The target was a DUF2653 family protein, with the sequence: MEKLIIPEQDIINALCVLVSRKERVEPEDVEVELLYDDVNGYHAEAFTNGSKQNLQTYHLIEALRSWLKDYLNIDPFAAGIQLQIDDEQGMVAVIH

The starting binder was a nanobody, numbered sequentially along its chain: ELQLVESGGGLVQAGGSLTVSCAASGRPISRFIMGWSRQAPGKERELVAVIYINGNTDYADTVKGRFTISRDNAKNTLYLQMNSLKPEDTAMYYCAALTNVGDTREYWGQGTQVTVSG

The predicted pose of the binder on its target:
């Protein structure tokens, strides 16, 4: 496959899994809001147990690497990960 | 076009210290999120440390308190000071840079080997 598109909900799901491991909760207990602007770039907010944490671009990339390996069985370093804003789909990740 | 070249790896005894460096050329590193990752034989590459554009840092739990990431924007160089080294720190260490606006892109160096003997 020359190109794979990871939709916004799967980016959210990947971050939920990442945060759940750190916070020792279930992925279902994590809420994630994906954010983008030209000043701060790609980032996110995660909410667990009444607290908020800020997730920066590297956290998004690391969560996607774990997702590719664990859920899609793709070598996360043989493929390139590129975040984009798609006019129709919102934030997506393109896997090359 | 950003290019990254790591150096400073080598053989060190457990308990020792080592600094690895990443010389950047083509673009100023002050505009990138910079980081160090490592890959031991037979293991996946893992993020070790990151320094953000605003200077905030983050570390993997396995190295927190022992490793320090820093940068010198005037020399366009990223550093990783590694103290209290353990055999499990043995790995190829890679410098990385990431843009965080527009279409993101990662840049990687070729790596520098750190070997910690017991």
């Amino acid at each position: 496959m020359e190109k794979l598109i990871i939709p916004e909900q799967d980016i959210i799901n990947a971050l939920c899994v990442l945060v759940s491991r750190k916070e020792r909760v279930e992925p279902e207990d994590v809420e994630v809001e994906l954010l983008y602007d030209d000043v701060n770039g790609y980032h996110a907010e995660a909410f667990t147990n009444g607290s908020k944490q800020n997730l920066q671009t590297y956290h998004l990339i690391e969560a996607l690497r774990s997702w590719l390996k664990d859920y899609l069985n793709i070598d996360p370093f043989a493929a390139g990960i590129q975040l984009q804003i798609d006019d129709e789909q919102g934030m997506v990740a393109v896997i090359h | 076009e950003l290019q990254l070249v790591e150096s400073g790896g080598g053989l060190v005894q457990a308990g020792g210290s080592l600094t690895v460096s990443c010389a950047a050329s083509g673009r100023p590193i002050s505009r990138f999120i910079m980081g160090w990752s490592r890959q031991a034989p037979g293991k996946e590459r893992e993020l070790v440390a990151v320094i953000y554009i605003n200077g905030n840092t983050d570390y993997a739990d396995t190295v927190k308190g022992r490793f320090t990431i820093s940068r010198d924007n005037a020399k366009n160089t990223l550093y990783l000071q590694m103290n209290s080294l353990k055999p499990e720190d043995t790995a190829m260490y890679y410098c990385a840079a990431l843009t965080n606006v527009g279409d993101t892109r990662e840049y990687w160096g070729q790596g520098t080997q750190v070997t910690v003997s017991g």

All structures and effects on binding were computed predictions, presumably reasonable but not measured.

The first variant carried Y52P in the binder's CDR2, where Tyr52 had rested against target Gln56. With this mutation, predicted affinity rose sharply over the starting design. Pro52 kept the Gln56 contact, and hydrogen bonds appeared from binder Asp58 to target Tyr58 and from the backbone of binder Thr104 to target Gln82. Removing the large ring may have let the whole binder settle more closely. This variant became the template, the best design so far and the basis for further mutation.

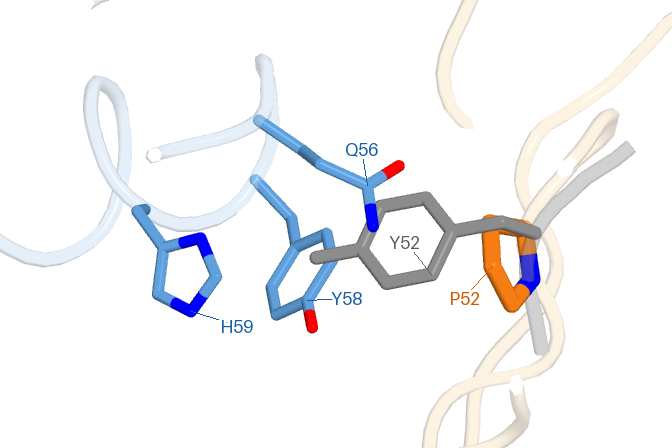
Y52P beside target Gln56, Tyr58 and His59, with the old side chain in gray, the new one in orange and target residues in blue. Throughout, dashed lines are the polar contacts of just the one model drawn; the text goes by what most predictions agree on, which may be fewer bonds.

In CDR3, N100V replaced an asparagine that touched target Gly41 and Thr57, hydrogen-bonded to the backbone of Asn40 and paired backbone to backbone with Tyr42. The verdict was reduced predicted binding. Valine retained the Tyr42 and Thr57 contacts but lost the other two, and the bond from binder Thr104 to target Gln82 also disappeared. The likely cost was the Asn40 bond, which a hydrocarbon side chain cannot make.

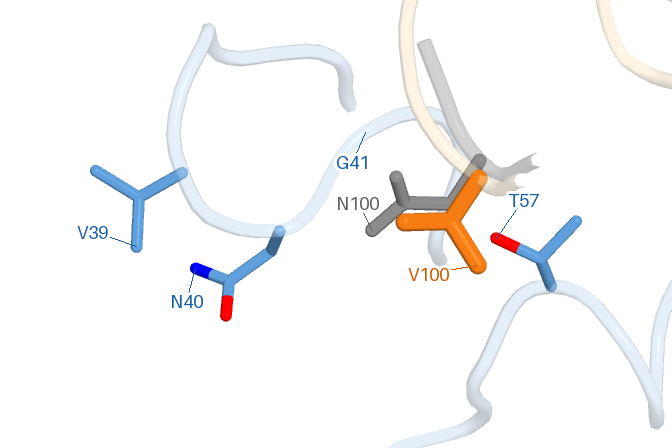
N100V with target Val39, Asn40, Gly41 and Thr57.

D103W altered a CDR3 aspartate lying against Gln82 and Gln84 on a target strand. Modelled binding went down relative to the template. Tryptophan touched the same two glutamines, so the contacts did not explain the decline.

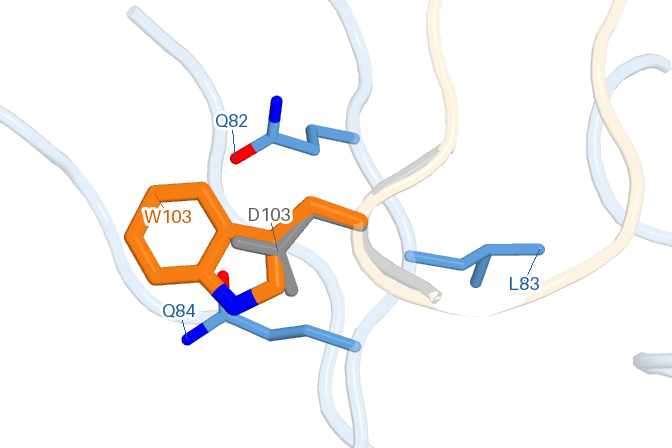
D103W with target Gln82, Leu83 and Gln84.

T99H changed a CDR3 threonine that only grazed target Thr57. Against the template, predicted binding was about equivalent, and the mutation was not kept. His99 found no stable partner, while binder Asp103 lost target Gln84 and binder Thr104 lost its backbone bonds to target Gln82 and Leu83. Position 99 seemed to contribute little directly, though why the neighbouring losses were tolerated was unclear.

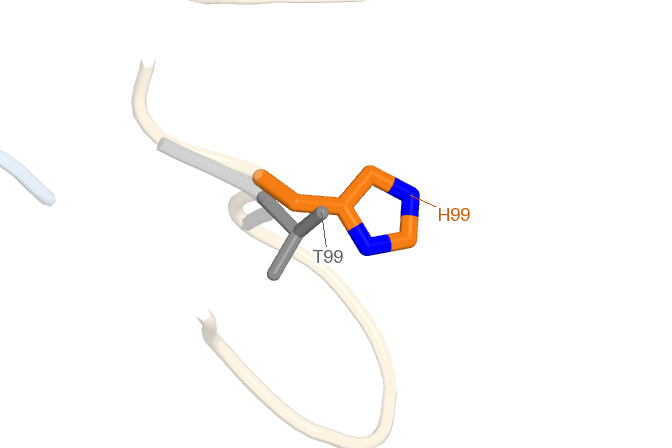
T99H, with no target residue near enough to be drawn.

V101N replaced a CDR3 valine that brushed target Tyr36, Asp37, Asp38, Gly41 and Tyr42. The variant was predicted to engage the target about as strongly as the template, which was retained. Asn101 settled against Tyr36, while the bond from binder Thr104 to target Gln82 was lost. Such a loosely held position could apparently accept either a polar or a nonpolar side chain.

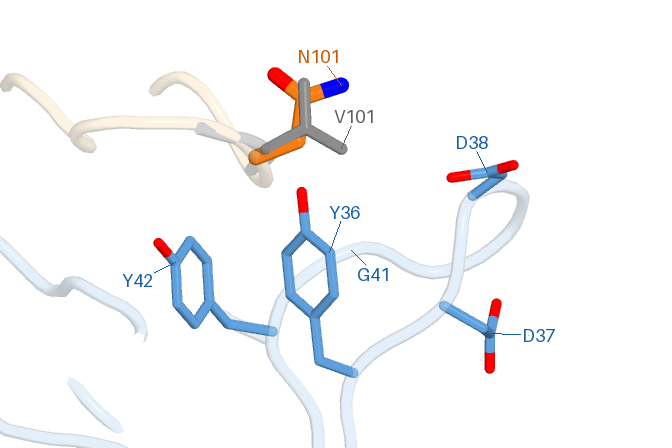
V101N with target Tyr36, Asp37, Asp38, Gly41 and Tyr42.

T104N affected a CDR3 threonine that nestled against target Tyr42 and Leu83, bonded through its backbone to Gln82 and Leu83, and bonded through its hydroxyl to the Leu83 backbone. Computed binding came out worse than the template's. Asn104 preserved the packing and a side-chain bond to Leu83, but both of its backbone bonds vanished, and binder Asp103 parted from target Gln82 and Gln84. The longer amide probably pushed the loop out of alignment with the target strand.

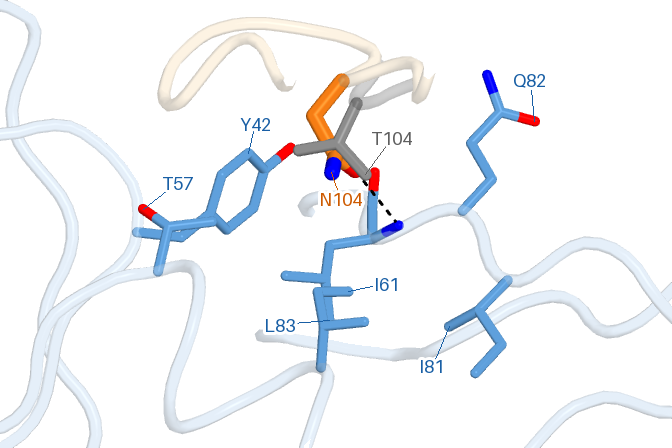
T104N with target Tyr42, Thr57, Ile61, Ile81, Gln82 and Leu83.

D103P put proline in place of the CDR3 aspartate that contacted target Gln82 and Gln84. Through this change, expected affinity rose greatly, and the variant became the template. Pro103 touched the same residues, so no new contact accounted for the gain. Proline may have steadied the loop, or it may have helped by removing a charge that was costly to strip of water.

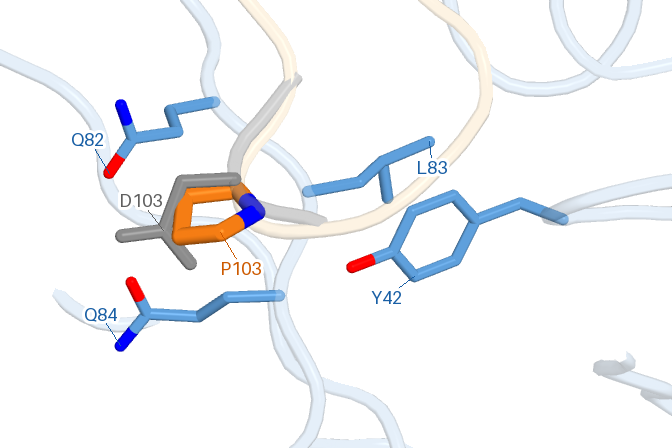
D103P with target Tyr42, Gln82, Leu83 and Gln84.

P52L+P103I exchanged both introduced prolines, of which Pro52 touched target Gln56 and Pro103 touched Gln82 and Gln84. The computed verdict was improved binding, and both mutations entered the template. Leu52 reached target Tyr58 as well as Gln56, Ile103 kept only Gln82, and binder Asn100 lost its bond to target Asn40. Added hydrophobic contact with the Tyr58 ring was a plausible benefit, but neither mutation could be credited alone.

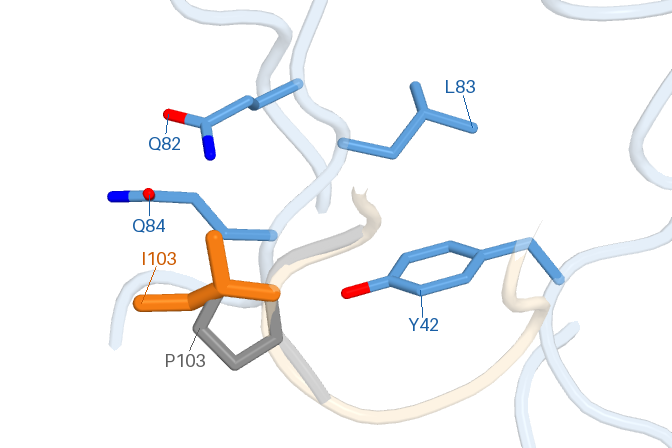
P103I with target Tyr42, Gln82, Leu83 and Gln84.

I33V+N100S shortened two binder side chains: Ile33 in CDR1, which leaned on target Tyr58, and Asn100, which contacted target Thr57 and the Tyr42 backbone. Predicted binding was down from the template. Ser100 maintained both contacts, whereas Val33 no longer held any consistently. Lost packing on Tyr58 was the more visible explanation, although a cost from serine could not be excluded.

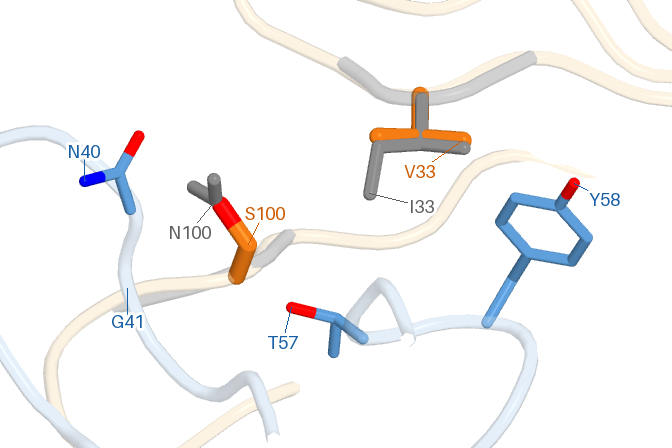
I33V+N100S with target Asn40, Gly41, Thr57 and Tyr58.

V50I+G102F changed Val50 in CDR2, which lay against target Tyr58, and Gly102 in CDR3, whose backbone hydrogen-bonded to target Tyr36 and Tyr42. Compared with the template, modelled binding was far weaker. The binder could not be placed reliably, leaving its new contacts unknown. A phenyl ring may not have fitted where glycine approached the two tyrosines, but Ile50 could also have contributed.

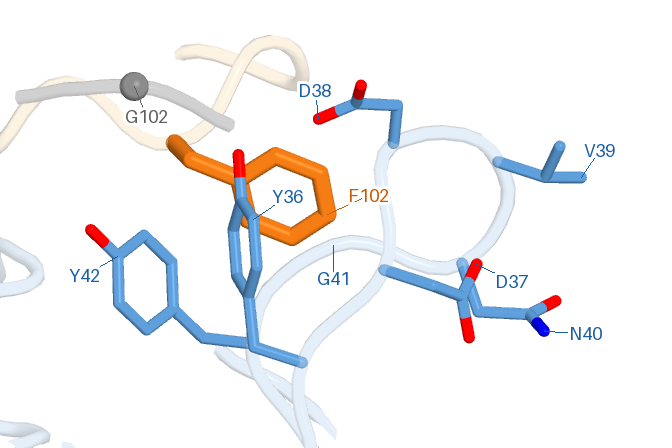
G102F laid onto the earlier design's pose, with target residues Tyr36 through Tyr42.

L52E introduced a charge in CDR2, where leucine touched target Gln56 and Tyr58. This variant was expected to engage the target about as strongly as the template, and leucine stayed. Glu52 met the same two residues, presumably through its methylene groups, which suggested that the site did not require a wholly hydrophobic side chain.

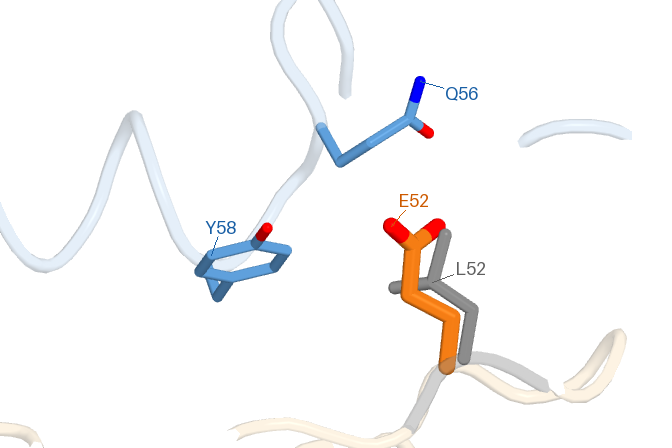
L52E with target Gln56 and Tyr58.

I33V+G102W trimmed the CDR1 isoleucine on target Tyr58 and replaced the CDR3 glycine bonded to target Tyr36 and Tyr42. Predicted binding came out far worse than the template's, and no dependable arrangement of the complex emerged. Both variants with an aromatic residue at position 102 thus behaved alike, consistent with crowding or a need for glycine's flexibility, although neither isolated that mutation.

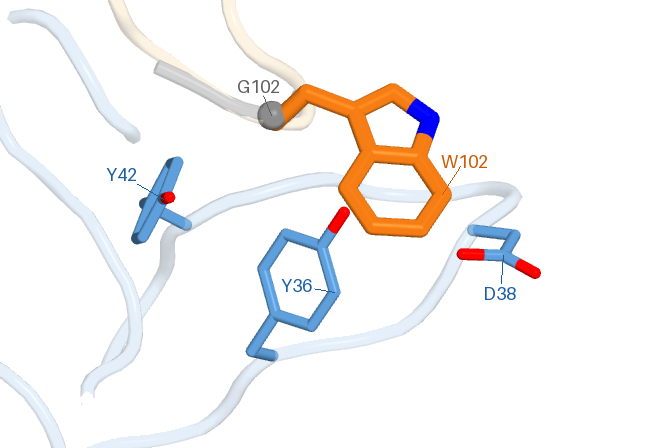
G102W with target Tyr36, Asp38 and Tyr42.

L52Y placed the original tyrosine where the CDR2 leucine contacted target Gln56 and Tyr58. With this mutation, computed affinity fell steeply. Tyr52 touched Gln56 and bonded to the Tyr58 backbone, while binder Asp58 switched its hydrogen bond from target Tyr58 to His59. Binder Ile33 gained target Thr57, binder Leu98 lost target Ile61, and binder Asn100 traded its backbone pairing with target Tyr42 for a bond to Asn40. The bulky ring seemed to shift the whole interface, at a cost that the new bonds did not repay.

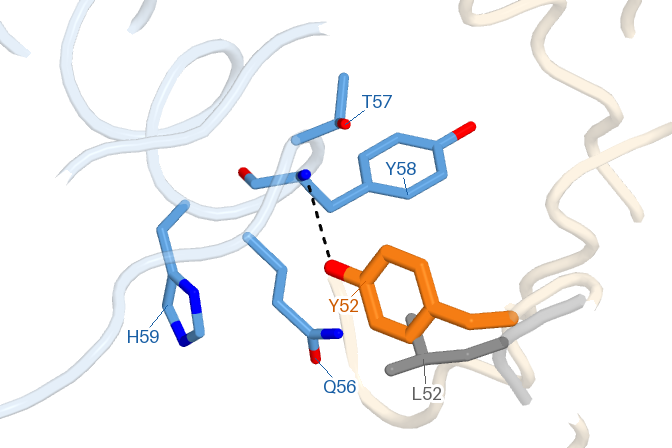
L52Y with target Gln56, Thr57, Tyr58 and His59.

T104Y substituted the CDR3 threonine that sat against target Tyr42 and Leu83 and bonded to Gln82 and Leu83. The verdict was greatly reduced predicted binding. No trustworthy pose was obtained, but tyrosine was probably too large for the space that threonine occupied.

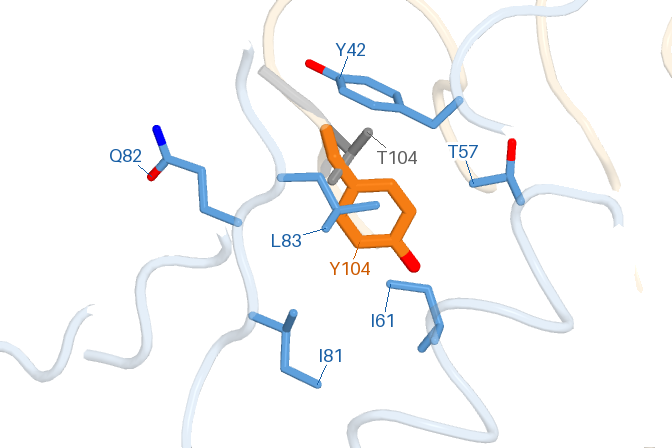
T104Y with target Tyr42, Thr57, Ile61, Ile81, Gln82 and Leu83.

I33L+T104V reshaped the CDR1 side chain on target Tyr58 and exchanged the CDR3 hydroxyl that bonded to target Leu83 for a methyl group. Modelled binding was far down from the template. Leu33 moved from Tyr58 to target Thr57. Val104 touched target Tyr42, Thr57 and Leu83 and kept the backbone pairing with Leu83, but lacked the hydroxyl bond and the bond to Gln82. The losses at either position could have been responsible.

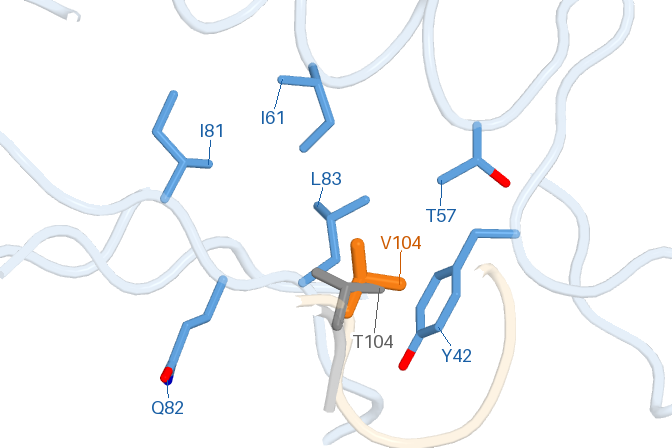
T104V with target Tyr42, Thr57, Ile61, Ile81, Gln82 and Leu83.

N100V was then made in the current template, where binder Asn100 touched target Thr57 and paired with the Tyr42 backbone. Against this template, predicted binding was about equivalent, and asparagine remained. Val100 kept both contacts and added target Gly41. The same mutation had been unfavourable when asparagine also bonded to target Asn40, so with that bond already absent there was probably less to lose.

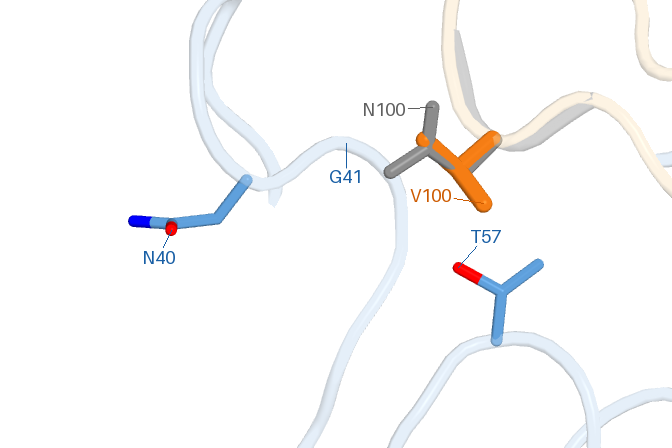
N100V with target Asn40, Gly41 and Thr57.

The best design overall differed from the start by Y52L+D103I and was predicted to bind far better, with a confidently modelled interface. Its sequence was: ELQLVESGGGLVQAGGSLTVSCAASGRPISRFIMGWSRQAPGKERELVAVILINGNTDYADTVKGRFTISRDNAKNTLYLQMNSLKPEDTAMYYCAALTNVGITREYWGQGTQVTVSG

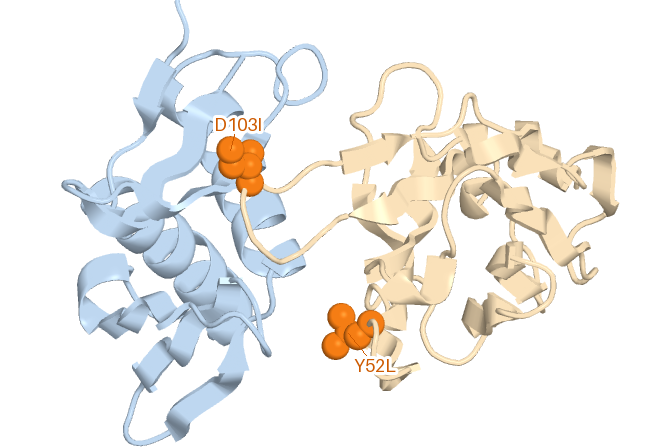
The whole final complex, with the target in pale blue, the binder in pale orange and the Y52L+D103I side chains as orange spheres.

Taken together, the predictions favoured a binder whose CDR3 lay closely along the target's strands. Position 104 was best served by threonine, small enough to fit beside target Tyr42 and Leu83 and able to bond to the Leu83 backbone. Glycine at position 102 offered its backbone to target Tyr36 and Tyr42. Position 103 favoured proline, or isoleucine when accompanied by Leu52, over aspartate or tryptophan. Positions 99 and 101 tolerated the substitutions tried, while the preference for asparagine at 100 depended on the template.

A second patch surrounded target Tyr58 with binder Ile33, Leu47, Val50, Leu52 and Leu98, supported by a hydrogen bond from binder Asp58, and position 52 also accommodated proline or glutamate. Salt bridges from binder Glu44 and Glu106 to target Lys69 and Arg65, respectively, and the packing of binder Arg45 and Trp108 on target Phe77 completed the modelled interface but were never varied. The predictions favoured keeping aliphatic packing around target Tyr58 and avoiding aromatic side chains at binder positions 52, 103 and 104. On the less direct evidence of paired mutations, they also favoured leaving binder Ile33 and Gly102 unchanged.